Engineer: The target is a helix-turn-helix domain-containing protein from Flavobacteriales, possibly just one domain of it: MSTIQFIGTTPNDLINQIKDEIIPSLRNELSAEFQPKEPTKYLSIAEVCEMLQIDRGTLANWRKKKILTAYGIENRVFFKRSEIDDYITQNKLN

The starting nanobody, numbered sequentially along its chain, is: DVQLQESGGGLVQAGGSLRLSCAASGSGSGFFPMGWWRQAPGKEREFVARIYRSGNTLLADSVKGRFTISIDSAENTLALQMNRLKPEDTAVYYCFAFNSREYWGQGTQVTVSS

Structure prediction before any mutation:
Amino acid sequence: MSTIQFIGTTPNDLINQIKDEIIPSLRNELSAEFQPKEPTKYLSIAEVCEMLQIDRGTLANWRKKKILTAYGIENRVFFKRSEIDDYITQNKLN
Amino acid sequence: DVQLQESGGGLVQAGGSLRLSCAASGSGSGFFPMGWWRQAPGKEREFVARIYRSGNTLLADSVKGRFTISIDSAENTLALQMNRLKPEDTAVYYCFAFNSREYWGQGTQVTVSS
Repeated sequence: MSTIQFIGTTPNDLINQIKDEIIPSLRNELSAEFQPKEPTKYLSIAEVCEMLQIDRGTLANWRKKKILTAYGIENRVFFKRSEIDDYITQNKLN
Repeated sequence: DVQLQESGGGLVQAGGSLRLSCAASGSGSGFFPMGWWRQAPGKEREFVARIYRSGNTLLADSVKGRFTISIDSAENTLALQMNRLKPEDTAVYYCFAFNSREYWGQGTQVTVSS
């Protein structure tokens, strides 16, 4: 499944460290006079595949298994960024 | 490996309630989303509900308004509160977890009599 290239540290561990330690500090420093724009709420199939390092077939299977929820109308398929973030942060390896 | 153990199944009259539990244990701590699938005799396994640790939930249309899924994230336990049960809810209910691969429990029988 995922490739682990380094002893004691995985991509998910690094992401979780950034989310747990760095982002709250930055948010506190940037509050007050700046209302940060809400991050992109929706991601395309290609963006999800890149973020999770999976191919489209795997993503399609994850949709069937209800792991991730697709949204969209007509020809466009999107995923909620918050759901992708939930998946990433909740599959912490350490 | 992750192990999932269901409990709380049984026999109940239509209109009644049951609460299923699923305890997760093993070497991996990140096993979300967690959820429930069910399989009636002679039918394919069907989705019931799933939840992320954040509380983000998805329920099948057939159980919306009757079932509630919840999780105690500190103990990695999953619950499914089933209210207003119908005979068509009769099935083996499987606990499901995903952590880079799929994990399934052994199943617990729920039988709803008319």

Analyst: All structures and binding effects here are computed predictions, not measurements.

Engineer: What is the predicted verdict on P33L with Y52R?

Analyst: Beneficial, so this mutant becomes the parent. In CDR2, Y52 lies against the target's E83, D86, Y87 and Q90 and hydrogen-bonds to the I67 backbone. Arginine keeps that bond, adds one to T69 and takes over the E83 salt bridge from the binder's R50. In CDR1, L33 retains proline's contact with I67 but not Y87, while neighbouring F32 gains I67, D86 and Y87. The binder's R53 and S54 lose hydrogen bonds to Q90 and D86. Arginine plausibly suits this acidic spot, though either substitution could supply the gain.

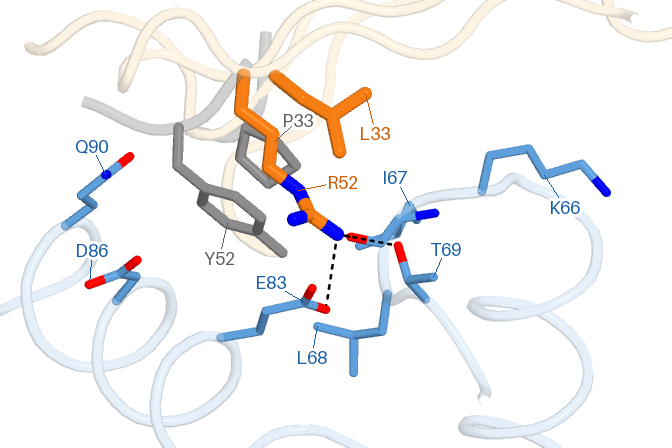
Y52R and P33L near target I67, T69 and E83, with old side chains gray, new ones orange and target residues blue. Here and below, any dashes link polar atoms that lie close in one sampled model; only those that persist from model to model count as bonds in the text.

Engineer: Is binding expected to be tighter or looser after R52I?

Analyst: Much looser, with no reliable docking. Isoleucine's side chain cannot replace arginine's hydrogen bonds to the target's I67 and T69 or its salt bridge with E83. A branched hydrocarbon probably fits these polar groups poorly.

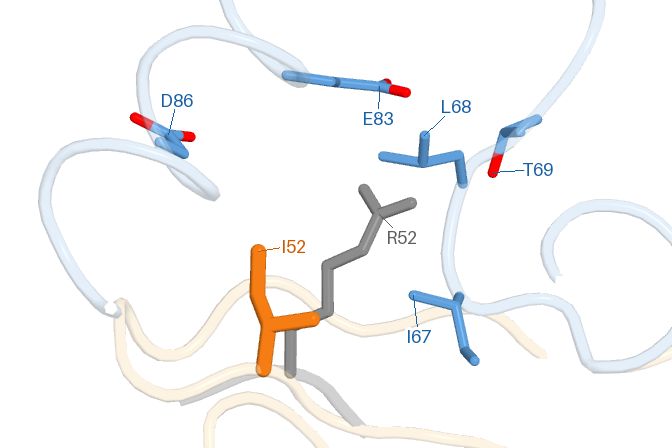
R52I beside target I67, T69 and E83.

Engineer: Is the binder improved by R50Y with F96D?

Analyst: It appears not; predicted binding worsens sharply, and the complex is uncertain. In the parent, CDR2's R50 hydrogen-bonds to the target's K66 backbone, and CDR3's F96 rests against K65 and I67. Tyrosine may crowd that loop, or aspartate may put a charge against hydrophobic I67.

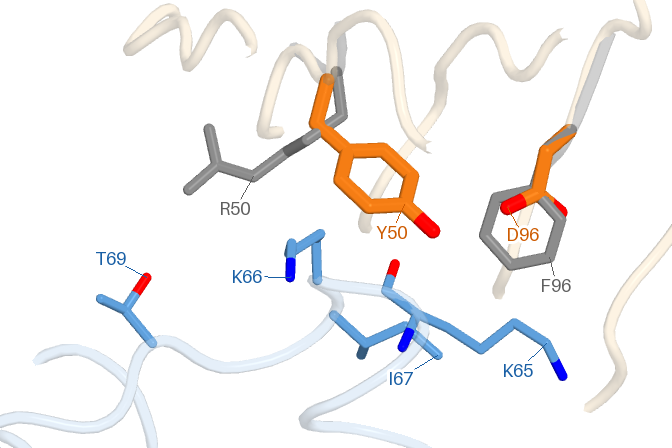
R50Y and F96D overlaid on the parent's pose, near target K65, K66 and I67.

Engineer: Is the F31D, E102K mutant a weaker or stronger partner?

Analyst: Far weaker, the prediction suggests, with no settled placement. CDR1's F31 only grazes the target's Q90, but CDR3's E102 hydrogen-bonds to N61 and forms a salt bridge with K65. Lysine would turn that attraction into repulsion, although F31D may also contribute.

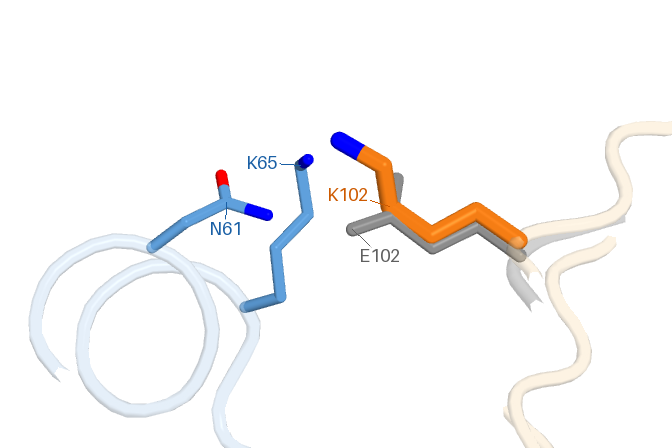
E102K overlaid on the parent's pose, near target N61 and K65.

Engineer: True or false: R52L with F96Y would outperform the parent in predicted binding.

Analyst: False, it would underperform badly, and its orientation is unclear. Leucine, like isoleucine, offers nothing polar to the target's T69 and E83. Tyrosine keeps the ring at binder position 96 but adds a hydroxyl near K65 and I67, with an effect that cannot be separated here.

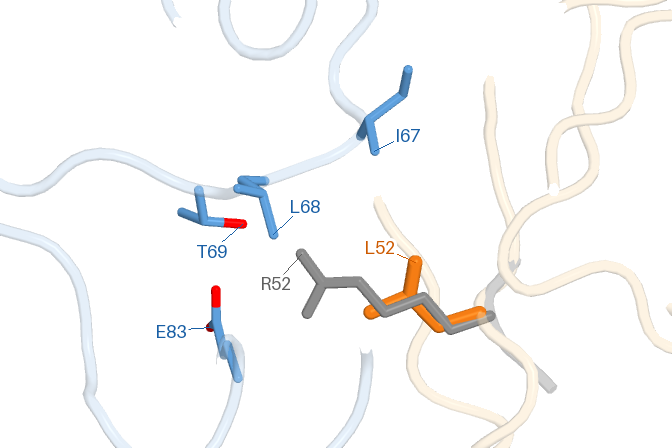
R52L overlaid on the parent's pose, near target I67, T69 and E83.

Engineer: Does R53I sacrifice binding strength?

Analyst: No, predicted strength improves, and I53 is carried forward. Both side chains at this CDR2 position lean on the target's Q90, so a compact hydrophobic residue seems sufficient where arginine has no salt bridge. The gain may be indirect: the binder's F32 trades Q90 for L68, and its N99 gains a hydrogen bond to N91.

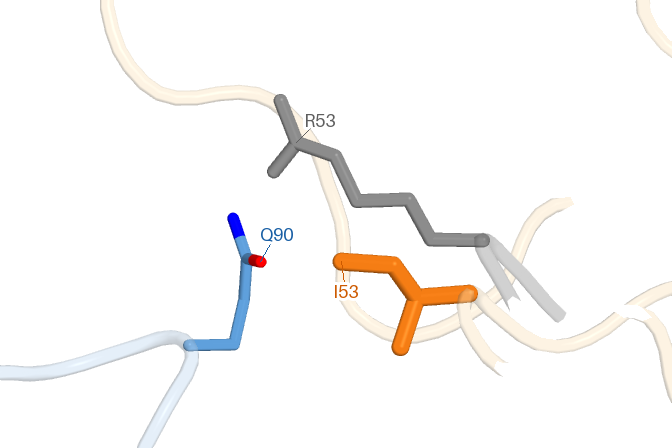
R53I beside target Q90.

Engineer: What verdict do the predictions give R52L with S100D?

Analyst: Strongly detrimental, with no dependable complex. Leucine again removes the binder's polar links to the target's I67, T69 and E83. CDR3's S100 bonds to the target's Y87 through its backbone, which aspartate could in principle preserve. That makes R52L the likelier culprit, without clearing S100D.

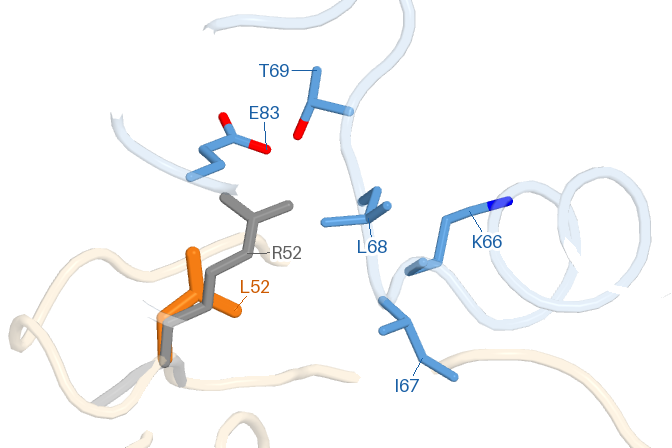
R52L overlaid on the parent's pose, beside target I67, T69 and E83.

Engineer: Tighter or looser binding after F31V?

Analyst: Looser, as modelled. Phenylalanine and valine both just brush the target's Q90, so the contacts don't explain the loss. The ring might help shape CDR1.

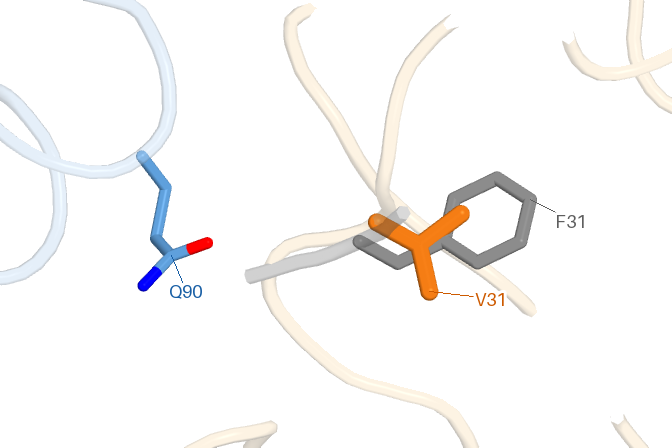
F31V beside target Q90.

Engineer: Is the binder improved by R52G with S100R?

Analyst: It appears not; predicted binding hardly changes, and the parent stays. Glycine gives up arginine's links to the target's I67, T69 and E83, but the binder's R50 picks up T69, and its I53 shifts from Q90 to D86. R100 lies against the target's N91, replacing serine's backbone bond to Y87. So R52 is not indispensable. Perhaps glycine leaves room for adjustment that isoleucine and leucine deny, or R100 compensates.

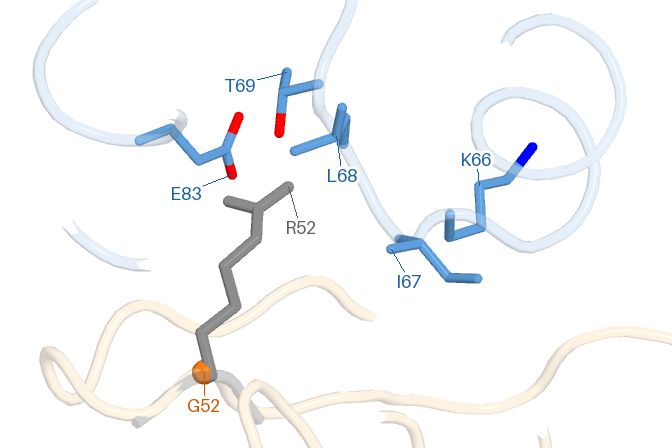
R52G near target I67, T69 and E83.

Engineer: Does L33R with F96L make a weaker or stronger partner?

Analyst: A much weaker one in the model, with no convincing fit. The binder's L33 and F96 both rest on the target's I67. Arginine brings charge to that hydrophobic contact, near the target's K65 and K66, while leucine removes a broad ring. Either could loosen the packing.

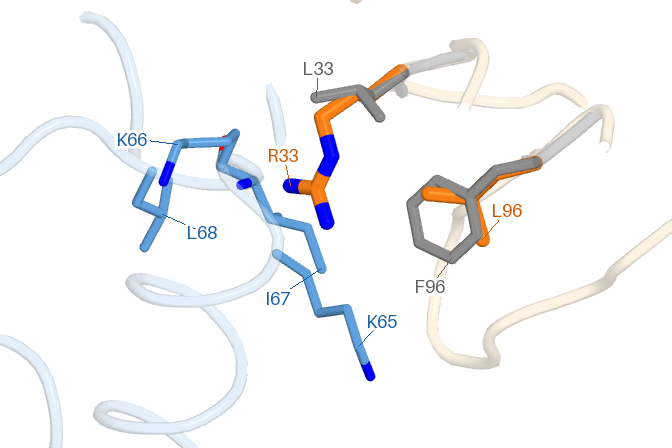
L33R and F96L overlaid on the parent's pose, near target K65, K66 and I67.

Engineer: True or false: G30L with R50T would bind better than the parent.

Analyst: False, it is predicted to fall far short. CDR1's G30 skims the target's Q90, and L30 adds a backbone hydrogen bond there. T50 scarcely reaches the target's K66, whose backbone now bonds to the binder's R52 instead of R50. Threonine may fit poorly, or leucine may strain CDR1; the contacts alone don't account for so large a drop.

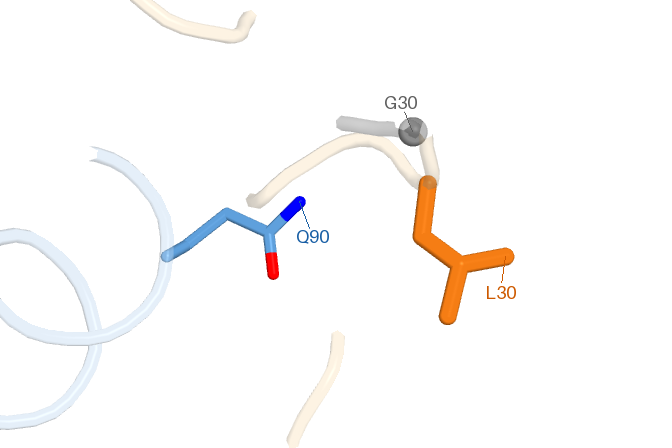
G30L beside target Q90.

Engineer: Does F98D with S100D sacrifice binding strength?

Analyst: Yes, a great deal of predicted strength is lost, along with any clear binding mode. CDR3's F98 nestles against the target's W62, I67 and Y87, a hydrophobic patch where aspartate would be costly to bury. S100D adds another negative charge where the binder's backbone meets Y87, and may share the blame.

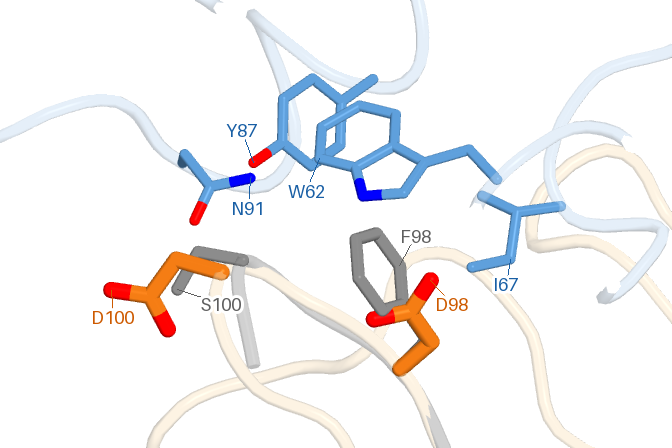
F98D and S100D overlaid on the parent's pose, near target W62, I67, Y87 and N91.

Engineer: And the verdict on R52D with L58S?

Analyst: Highly detrimental by prediction, with the docking unresolved. Aspartate would face the target's E83 with a like charge where arginine forms a salt bridge. Serine also removes the nonpolar surface that CDR2's L58 lays against the target's K66. Both plausibly hurt.

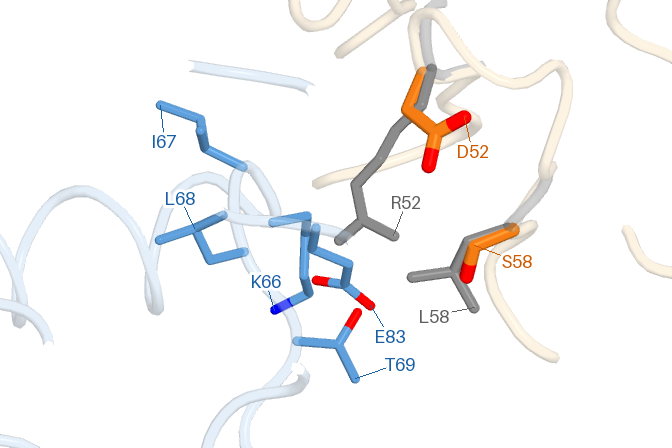
R52D and L58S overlaid on the parent's pose, near target K66, T69 and E83.

Engineer: Is binding tighter or looser after G30S with N99V?

Analyst: Much looser in the computed complex. S30 gains a hydrogen bond to the target's Q90. In CDR3, valine replaces N99's hydrogen bond to the target's N91 with a backbone one, and the binder's S100 backbone bonds there too. However, the binder's R50 lets go of the K66 backbone. The new bonds may come at the price of a poorer overall fit.

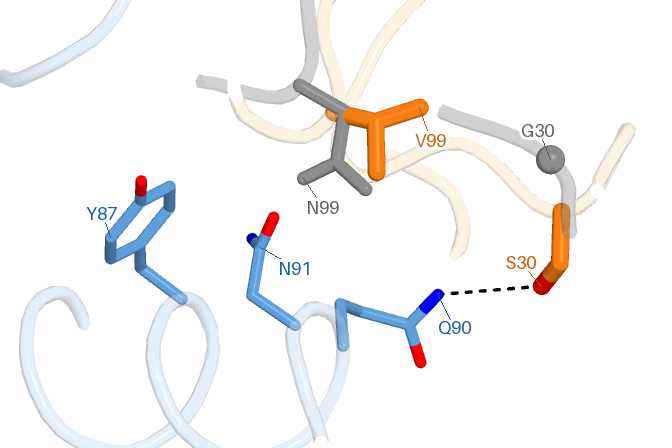
N99V and G30S near target Y87, Q90 and N91.

Engineer: Is the binder improved by L33P with I53V?

Analyst: It appears not; expected binding worsens greatly, and no placement is trustworthy. The binder's L33 covers the target's I67, and its I53 meets Q90. Both replacements shorten the reach. Proline does contact I67 in the starting design, so any problem with it probably depends on its neighbours, and valine may contribute.

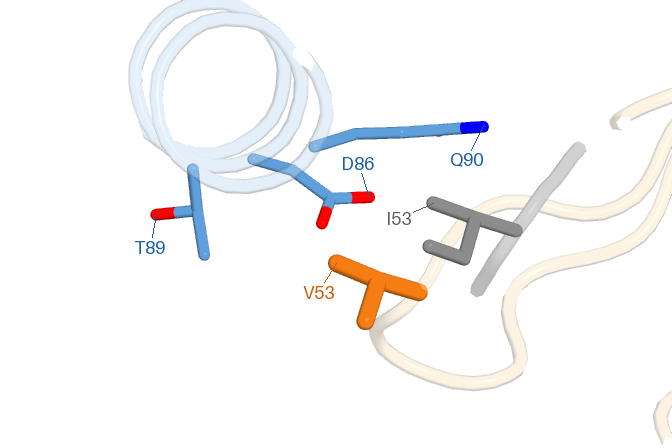
I53V near target D86, T89 and Q90.

Engineer: Is the N56E, S100R mutant a weaker or stronger partner?

Analyst: Stronger, according to the prediction, and it becomes the parent. Neither asparagine nor glutamate at CDR2 position 56 holds a lasting contact. R100 exchanges serine's backbone bond to the target's Y87 for packing and a hydrogen bond with N91. Arginine's reach and polar tip offer the more visible explanation, but neither substitution is seen alone.

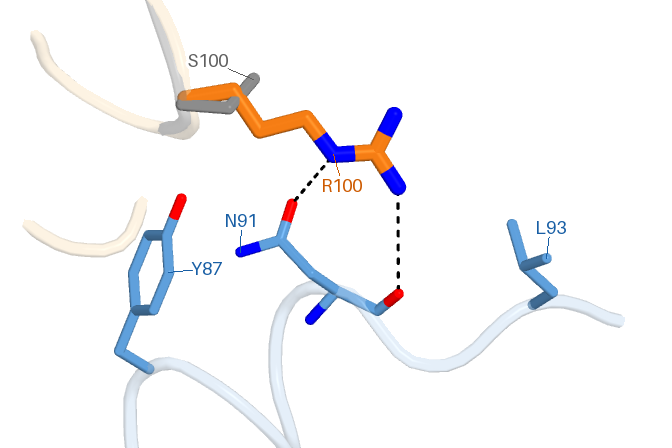
S100R near target Y87, N91 and L93.

Engineer: True or false: F98I with N99Y would outperform the parent.

Analyst: False, it would do far worse in predicted binding, with no credible arrangement on the target. Isoleucine stays hydrophobic but lacks the flat ring that F98 sets against the target's W62, I67 and Y87. Tyrosine puts a bulky ring where N99 hydrogen-bonds to the target's N91. Lost packing and crowding are both possible.

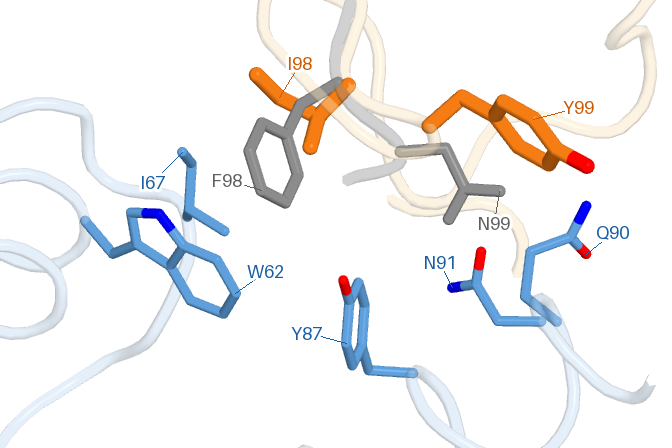
N99Y and F98I overlaid on the parent's pose, near target W62, I67, Y87 and N91.

Engineer: Does G30P with R50N sacrifice binding strength?

Analyst: No, predicted strength is roughly preserved, and the parent is retained. N50 keeps the hydrogen bond to the target's K66 backbone, which the binder's R52 also joins, so this position may need a well-placed donor more than a charge. Proline loses the backbone bond that G30 makes to the target's Q90 in this parent, and the binder's E56 comes near the like-charged E83. Small gains and losses may cancel.

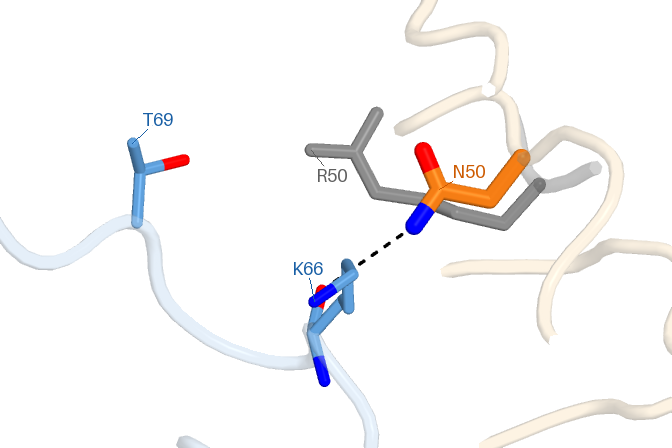
R50N beside target K66 and T69.

Engineer: What is the predicted verdict on S29N with F32Y?

Analyst: Beneficial, and both are kept. In CDR1, N29 loses serine's backbone bond to the target's Q90 and finds no stable replacement. Y32 preserves phenylalanine's packing against the target's I67, L68, D86 and Y87 and adds a hydrogen bond to the E83 backbone. A hydroxyl that finds a partner without disturbing the ring is the likely benefit, though S29N could contribute.

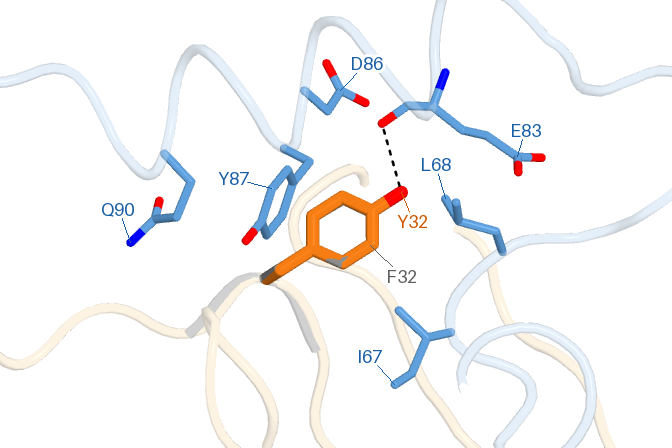
F32Y among target I67, L68, E83, D86 and Y87.

Engineer: Which design is best overall?

Analyst: That last mutant, carrying S29N, F32Y, P33L, Y52R, R53I, N56E and S100R. It is predicted to bind far better than the starting nanobody, with moderate confidence in the interface. Its sequence is: DVQLQESGGGLVQAGGSLRLSCAASGSGNGFYLMGWWRQAPGKEREFVARIRISGETLLADSVKGRFTISIDSAENTLALQMNRLKPEDTAVYYCFAFNRREYWGQGTQVTVSS

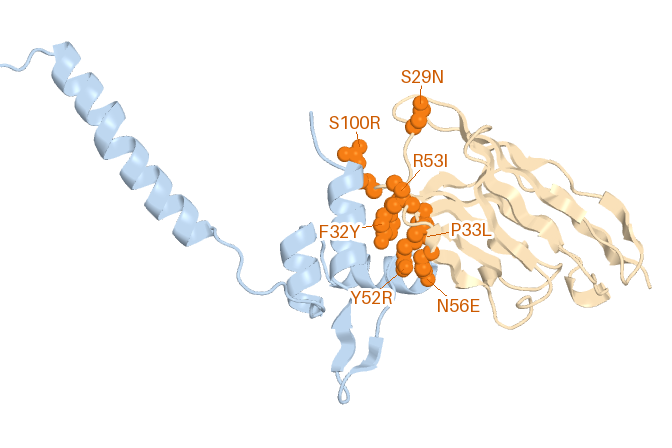
The whole final complex, with the target pale blue, the binder pale orange and side chains that differ from the start as orange spheres.

Engineer: What does this target want from a binder?

Analyst: The predictions favor hydrophobic cover for the target's I67 and its neighbours W62, L68 and Y87. The binder supplies it with L33 and aromatic rings at 32, 96 and 98, with tyrosine at 32 also bonding to the E83 backbone.

Around that core, they favor hydrogen-bond donors for the target's K66 to T69 loop: arginine at binder position 52, which also pairs with E83, and arginine or perhaps asparagine at 50. The binder's E102 complements the target's K65, while W37, F47, L58 and W104 lie against K65 or K66. Along the helix bearing the target's Q90 and N91, they favor isoleucine at binder position 53, asparagine at 99 and arginine at 100. F31 is worth keeping despite its slight contact.

They disfavor isoleucine, leucine or aspartate at 52, charges in the hydrophobic core, loss of the rings at 96 and 98, and a positive charge facing K65. Most of these warnings come from paired substitutions, so they apply less certainly to any single residue.